# Nanobody mutations at the interface with a DUF2141 protein

The target is a DUF2141 domain-containing protein from Caulobacteraceae.

Target sequence: MLFLAAALLLLTTQAAPADSSVVVTFETGARTGSVMVALYDSEAAYNGGPAVARLAVPADGPVVARFDHLPAGDYAVKAFHDVNGDGRMNANPFGIPIEPYAFSNNAVGNMGPARWAAARFPVSGQTAQTISIR

Starting nanobody, numbered sequentially along the chain: EVQLVESGGGLVQAGGSLGLSCSASGLDFSDYTMGWYRQAPGKQREFVARISKEGLTMYADTVKGRFTISRDNAKNTVYLQMNSLKPEDTAVYYCSSLKNYFIQYWGQGTLVTVSS

Predicted starting complex, target first:
């Protein structure tokens, strides 16, 4: 039976350890409220799926979001600055934010949010991002 | 899987009219802002019209008064009625949906050619 030997080779791959981290430093204009940060670990998640992690960081001091215990891989960040502190993204009637927002790599969109391809960054070990959100 | 499918494109004489439709599936249509964008050969994609989930509309200056966006939430469809067409309206027209700014989908496009 010639095909049974091939099945044993499928078991040689191990899952990557979850020992990577991402530190995101935000450069804000306003010093009130909080920067609301979402981390995504895939294109599908970025495009309407769940964030792998979320943080809110007060803007009245250093605005640094830390995500620990991550598997190595590609990630992207979406953020908005809730300047008035009401816990909501203030937007016009079309759902376009009137408060500052940003994406990893300081990516910009073309008539919409920045695309995964522009916002994604590789994570292996300790990885840093600096994002302007003004 | 979310899909936006445009239809109604074609060849039309200058001064004529054409109606575009975009059918949406795989999303809760009533929660989305819907929009139309266009891209002429060799040019960047540009905004044409958008309609909020409550029906508030906005138009590019170049089409205001000639084009009308509308939506039918029962049919999961957004429309673009284009009147008084000009050769410069020739483009591929794209439907787009947007929710919470961060969730956006695009259709494949439908070609509109306006002959002089």
């Amino acid at each position: 039976m010639l095909f049974l030997a091939a099945a044993l080779l499928l078991l040689t791959t191990q899952a990557a350890p979850a020992d990577s981290s991402v530190v995101v430093t935000f450069e804000t204009g306003a010093r009130t409220g909080s920067v609301m940060v979402a981390l995504y670990d895939s294109e599908a998640a970025y495009n309407g799926g769940p964030a792998v992690a979320r943080l809110a960081v007060p803007a009245d001091g250093p605005v640094v979001a830390r995500f620990d215990h991550l598997p190595a891989g590609d990630y992207a960040v979406k953020a908005f600055h809730d300047v008035n502190g009401d816990g909501r993204m203030n937007a016009n009637p079309f759902g376009i934010p009137i408060e500052p927002y940003a994406f990893s790599n300081n990516a910009v969109g073309n008539m919409g949010p920045a695309r995964w391809a522009a916002a994604r960054f590789p994570v292996s070990g300790q990885t840093a991002q600096t994002i302007s959100i003004r | 899987e979310v899909q936006l499918v445009e239809s109604g494109g074609g060849l039309v004489q200058a001064g004529g009219s054409l109606g575009l439709s975009c059918s949406a599936s795989g999303l809760d249509f009533s929660d989305y802002t819907m929009g139309w964008y266009r891209q002429a050969p060799g040019k960047q994609r540009e905004f044409v019209a958008r309609i909020s989930k409550e029906g508030l509309t906005m138009y590019a200056d170049t089409v205001k008064g000639r084009f009308t966006i509308s939506r039918d939430n029962a049919k999961n469809t957004v429309y673009l009625q284009m009147n008084s067409l000009k050769p410069e309206d020739t483009a591929v027209y794209y439907c787009s949906s947007l929710k919470n700014y961060f969730i956006q989908y695009w259709g494949q496009g439908t070609l509109v050619t306006v002959s002089s």

All structures and binding outcomes described here are computational predictions, and none comes from an assay.

## The CDR3 loop

The binder bearing p.Leu98Tyr is predicted to underperform the starting design, which serves as the baseline. Binder Leu98, in CDR3, only grazes target Phe94, Ile96 and Pro113. The larger tyrosine may fit this space poorly, but the candidate cannot be placed reliably enough to show a clash.

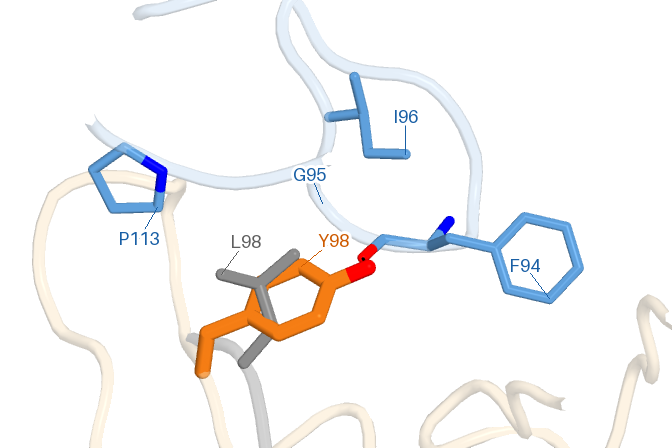
The p.Leu98Tyr site, with the old side chain in gray, the new one in orange and target Phe94, Gly95, Ile96 and Pro113 in blue. The close-ups each come from a single predicted structure, whose polar contacts are dashed; the text follows the consensus of the predictions, so the two can differ.

Here p.Tyr101Lys, also in CDR3, is examined. Predicted binding is diminished. Binder Tyr101 lies against target Ile96, Pro97, Tyr101, Phe103, Gly112 and Pro113. It hydrogen-bonds to target Tyr101 and the Gly112 backbone, while its own backbone bonds to that of target Gly95. The lysine's placement is uncertain, but a charge probably suits this largely nonpolar pocket poorly.

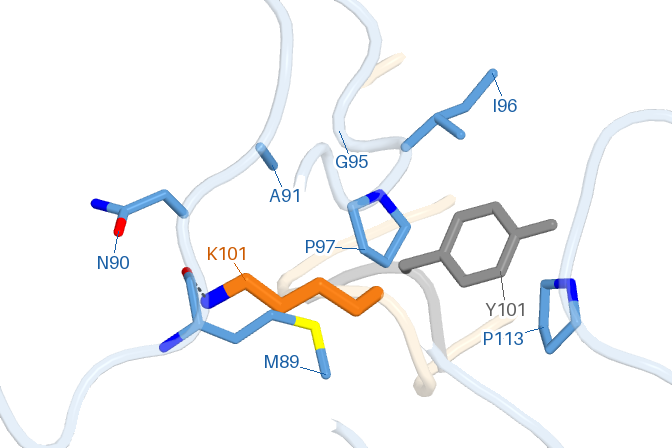
The p.Tyr101Lys site with target Met89, Gly95, Ile96, Pro97 and Pro113.

The mutation p.Phe102Ala appears detrimental to predicted binding. Binder Phe102, the next CDR3 residue, rests against target Lys78, Met89 and Phe103, and its backbone hydrogen-bonds to Lys78. Alanine removes the ring, although the modelled complex is too uncertain to show which contacts survive.

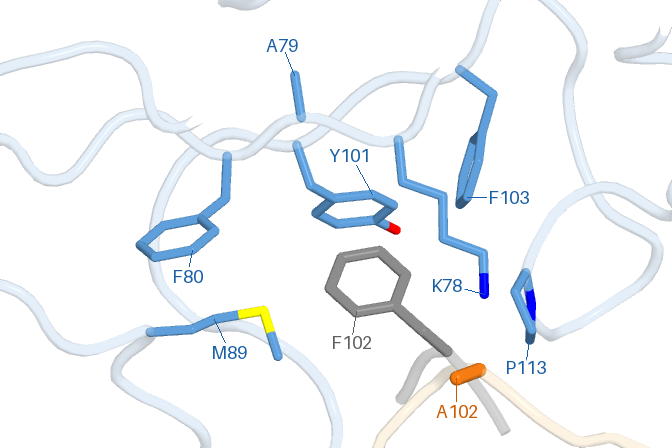
The p.Phe102Ala site with target Lys78, Phe80, Met89 and Phe103.

The candidate carrying p.Leu98Glu is predicted to fall short of the baseline. It puts a carboxylate where leucine skirts the nonpolar target residues Phe94, Ile96 and Pro113. No dependable arrangement emerges, but the tyrosine and glutamate results together suggest that even this lightly engaged position is sensitive to bulk or polarity.

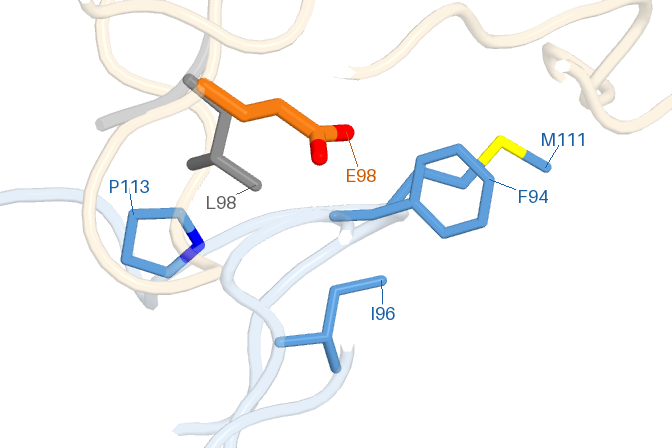
The p.Leu98Glu candidate laid onto the baseline's pose, with target Phe94, Ile96, Met111 and Pro113.

Next, p.Phe102Gly is examined. Computed binding is reduced. Glycine leaves no side chain to meet target Lys78, Met89 and Phe103, and it generally makes a loop more flexible. Without a reliable model of the complex, these effects cannot be separated.

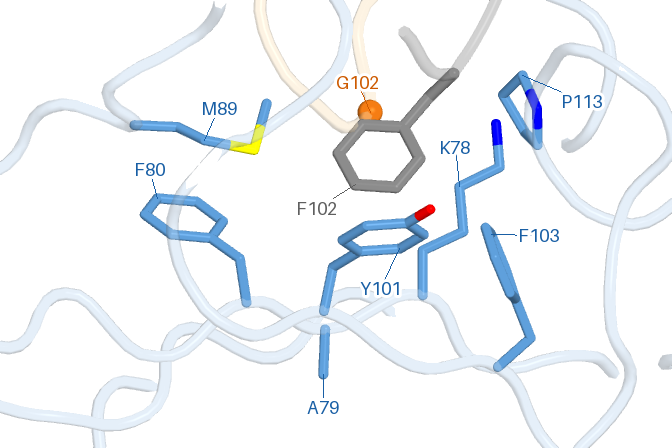
The p.Phe102Gly site with target Lys78, Phe80, Met89 and Phe103.

The mutation p.Tyr101Gly appears unfavorable to modelled binding. It removes both the ring that meets target Ile96, Pro97 and Phe103 and the hydroxyl that supplies the side-chain hydrogen bonds. The new geometry is unresolved, but an emptied pocket is a plausible cost.

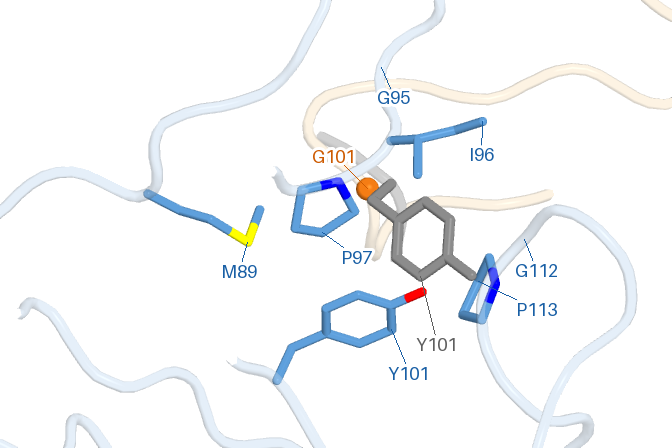
The p.Tyr101Gly site with target Ile96, Pro97, Tyr101 and Gly112.

The binder bearing p.Phe102Glu is predicted to perform like the baseline, and the mutation is not retained. Glutamate keeps the backbone hydrogen bond to target Lys78 but gives up the ring's packing. Binder Thr33 also loses its hydrogen bond and packing with target Phe94, and binder Tyr101 loses its backbone bond to target Gly95. Binder Arg50 and Met58, meanwhile, gain contact with target Met111. These gains may compensate, but the contacts do not clearly explain why glutamate is tolerated when alanine and glycine are not.

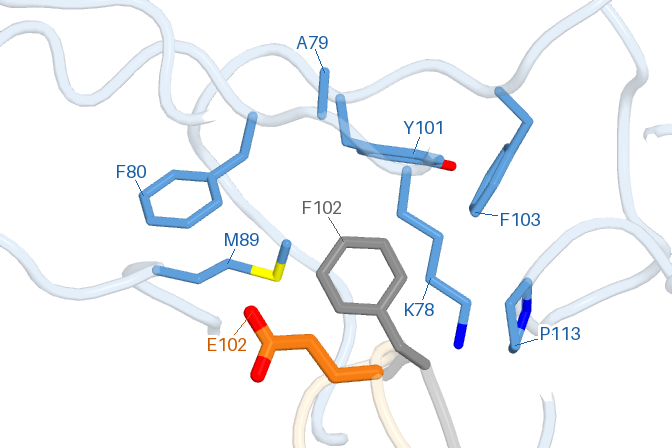
The p.Phe102Glu site with target Lys78, Phe80, Met89 and Phe103.

## CDR2, CDR3 and the target loops

Here p.Leu56Ile, in CDR2, is examined. Predicted binding is essentially unaffected, and the baseline keeps its leucine. Binder Leu56 sits against target Pro93 and Phe94. Isoleucine has similar size and hydrophobicity, which may account for the tolerance, although its own contacts cannot be assigned with confidence.

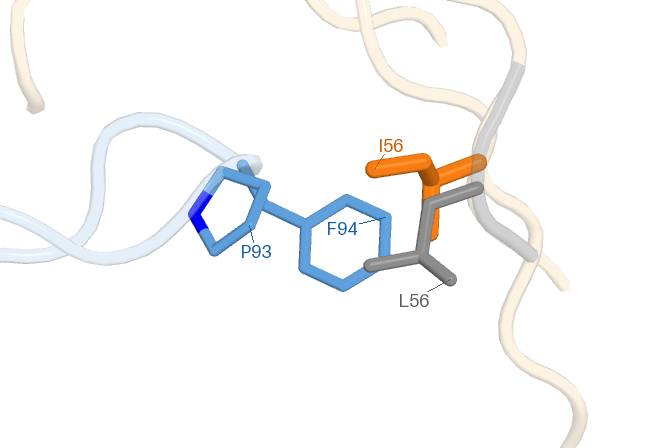
The p.Leu56Ile site with target Pro93 and Phe94.

The mutation p.Gln104Tyr appears detrimental to computed binding. Binder Gln104, in CDR3, hydrogen-bonds to the backbone of target Met111 and leans on Pro113. The candidate yields no trustworthy binding geometry, so it remains an inference that tyrosine is too bulky beside this target loop.

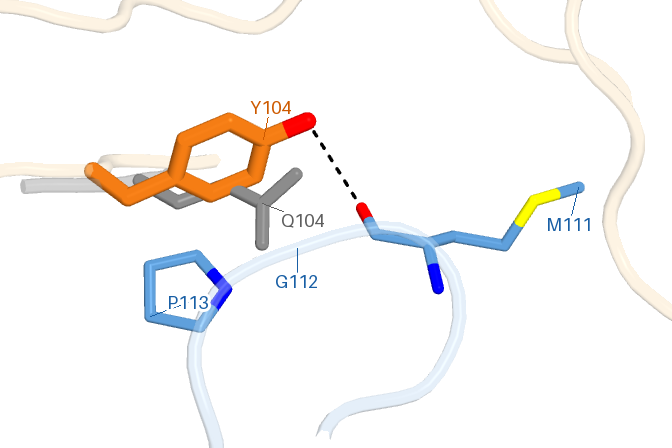
The p.Gln104Tyr site with target Met111, Gly112 and Pro113.

The binder bearing p.Tyr101Phe is predicted to outperform the baseline by a wide margin and becomes the new baseline. Phenylalanine contacts target Gly95, Ile96, Pro97, Tyr101, Phe103 and Gly112 while making none of tyrosine's hydrogen bonds. A buried hydroxyl must give up its bonds to water, and those it forms in this pocket may not repay that cost. Changes elsewhere could also contribute: binder framework residue Tyr37 now touches target Asn110 and hydrogen-bonds to its backbone, and binder Arg50 reaches target Met111. Binder Thr33, however, loses its packing against target Phe94.

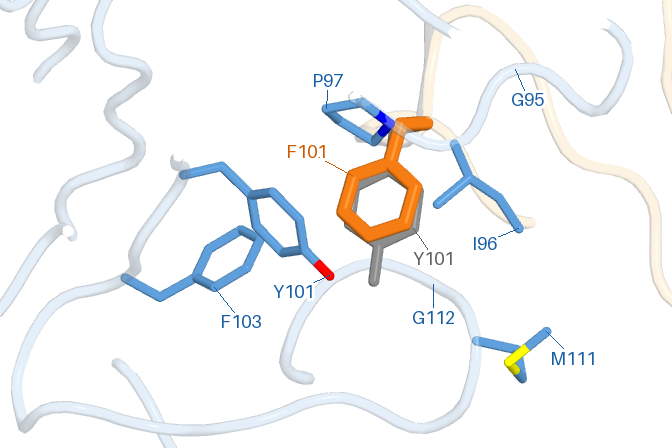
The p.Tyr101Phe site with target Gly95, Ile96, Pro97, Tyr101, Phe103 and Gly112.

On this baseline, p.Phe101Pro is examined. Modelled binding is diminished. Proline touches target Met89, Pro97 and Tyr101 but lacks the phenyl ring's contacts with Gly95, Ile96, Phe103 and Gly112. Binder Phe102 gains contact with target Ala79, apparently too little to compensate. Although nonpolar, proline probably fills too little of the pocket, and it may also constrain the loop unfavorably.

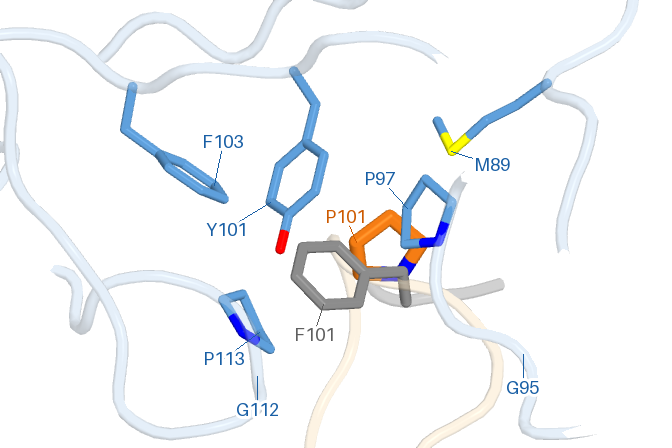
The p.Phe101Pro site with target Met89, Pro97, Tyr101, Phe103 and Gly112.

The mutation p.Gln104Arg appears strongly detrimental to predicted binding. In this baseline, binder Gln104 simply rests against target Pro113. Arginine keeps that contact and adds hydrogen bonds to the backbones of target Asn110 and Met111, while binder Met58 loses contact with Met111. These changes do not explain so large a decline. As with tyrosine, a bigger side chain may be hard to accommodate here, whatever hydrogen bonds it adds.

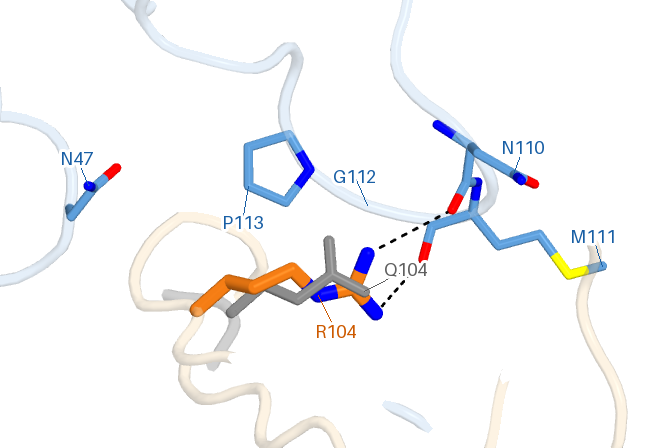
The p.Gln104Arg site with target Asn110, Met111, Gly112 and Pro113.

The candidate carrying p.Phe101Asp is predicted to fall far below the baseline. A short, charged side chain replaces the ring that meets target Ile96, Pro97, Tyr101 and Phe103. Its position is uncertain, but lost packing and the cost of burying a charge are likely reasons, consistent with the lysine result.

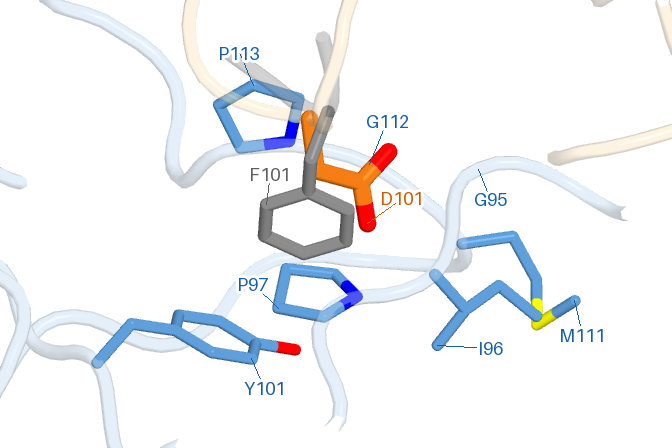
The p.Phe101Asp site with target Gly95, Ile96, Pro97, Tyr101 and Gly112.

Here p.Arg50Tyr, in CDR2, is examined. Computed binding is about unchanged, so arginine stays. Both side chains lie against target Phe94 and Met111 and hydrogen-bond to the Met111 backbone, suggesting that these interactions matter more than the positive charge. Binder Phe101 gains contacts with target Met89 and Pro113 without evident benefit.

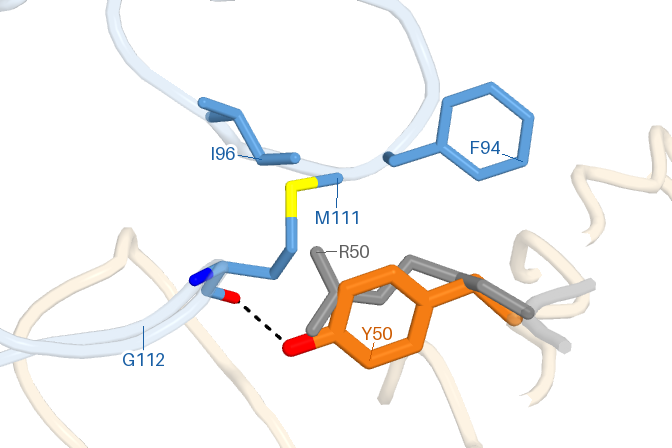
The p.Arg50Tyr site with target Phe94, Ile96, Met111 and Gly112.

The mutation p.Phe102Leu appears highly unfavorable to modelled binding. In the baseline, binder Phe102 nestles against target Lys78, Phe80, Met89 and Phe103, with its backbone bonded to Lys78. The leucine candidate cannot be positioned reliably. Hydrophobicity alone seems insufficient here, yet the tolerance of glutamate on the earlier baseline argues against a strict need for a ring.

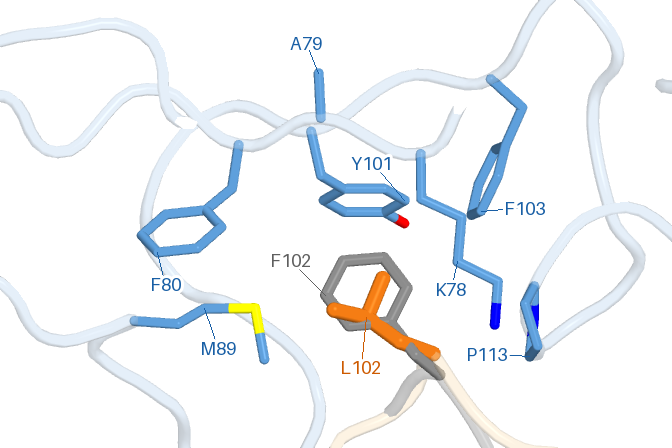
The p.Phe102Leu site with target Lys78, Phe80, Met89 and Phe103.

## CDR1 and CDR3 along the target's Pro93–Pro97 loop

The binder bearing p.Thr33Ile is predicted to outperform the baseline, and the mutation is carried forward alongside p.Tyr101Phe. Binder Thr33, in CDR1, only brushes target Pro93 and Phe94, whereas isoleucine packs against Phe94. Isoleucine preserves threonine's β-branching and offers more nonpolar surface, which plausibly suits the aromatic ring. Binder Arg50 also gains a hydrogen bond to the target Phe94 backbone, and binder Ser52 gains contact with target Pro93.

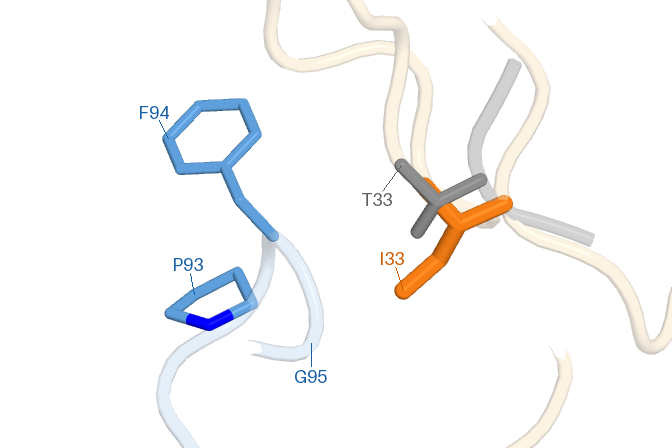
The p.Thr33Ile site with target Pro93, Phe94 and Gly95.

Here p.Phe101Ile is examined. Predicted binding is greatly enhanced, and the candidate becomes the baseline. Isoleucine retains phenylalanine's contacts with target Met89, Pro97, Tyr101 and Gly112 but drops those with Ile96 and Phe103, so the contacts alone do not explain the gain. A compact, branched side chain may seat more comfortably than a flat ring while still reaching target Gly112, which proline does not.

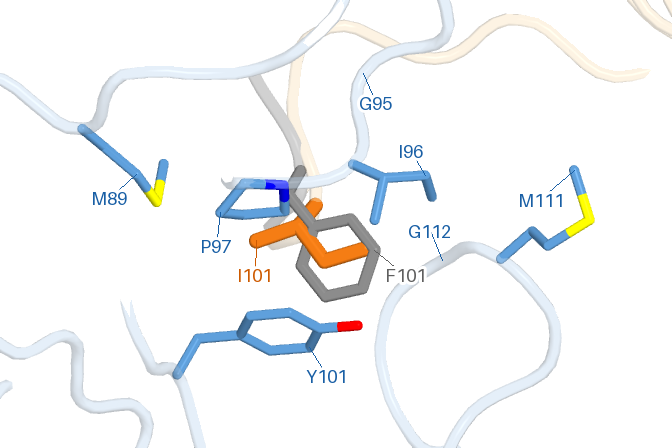
The p.Phe101Ile site with target Met89, Ile96, Pro97, Tyr101 and Gly112.

## The whole interface

The best design overall is p.Thr33Ile + p.Tyr101Ile relative to the starting nanobody. It is predicted to bind far better than the start, and its interface is modelled with confidence.

Final sequence: EVQLVESGGGLVQAGGSLGLSCSASGLDFSDYIMGWYRQAPGKQREFVARISKEGLTMYADTVKGRFTISRDNAKNTVYLQMNSLKPEDTAVYYCSSLKNIFIQYWGQGTLVTVSS

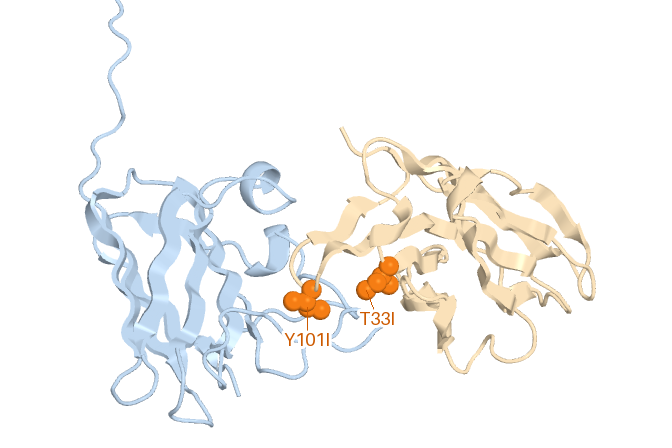
The final complex, with the target in pale blue, the binder in pale orange and the side chains changed by p.Thr33Ile + p.Tyr101Ile as orange spheres.

The predictions favor a binder that meets this target with well-fitted nonpolar side chains. The largest gains come at binder position 101, facing target Met89, Pro97, Tyr101 and Gly112. Isoleucine is preferred there to phenylalanine, and phenylalanine to tyrosine, while lysine, aspartate, glycine and proline are disfavored. Beside it, binder Phe102 covers the target strand residues Lys78, Ala79, Phe80, Tyr101 and Phe103 and is best retained: alanine, glycine and leucine lower predicted binding, and glutamate only matches phenylalanine.

Around target Phe94 and Met111, the predictions favor isoleucine over threonine at binder position 33. Binder position 56 accepts leucine or isoleucine, and position 50 accepts arginine or tyrosine, each able to combine packing with a hydrogen bond to the target backbone. Binder Tyr37, Phe47, Ser52 and Met58 also line the modelled interface, though their preferences are untested.

The predictions also favor keeping binder Leu98 over tyrosine or glutamate, and binder Gln104 over the larger tyrosine or arginine. Hydrogen bonds alone are a poor guide at this site, since predicted binding rises sharply with a mutation that removes them at binder position 101 and falls sharply with one that adds them at position 104.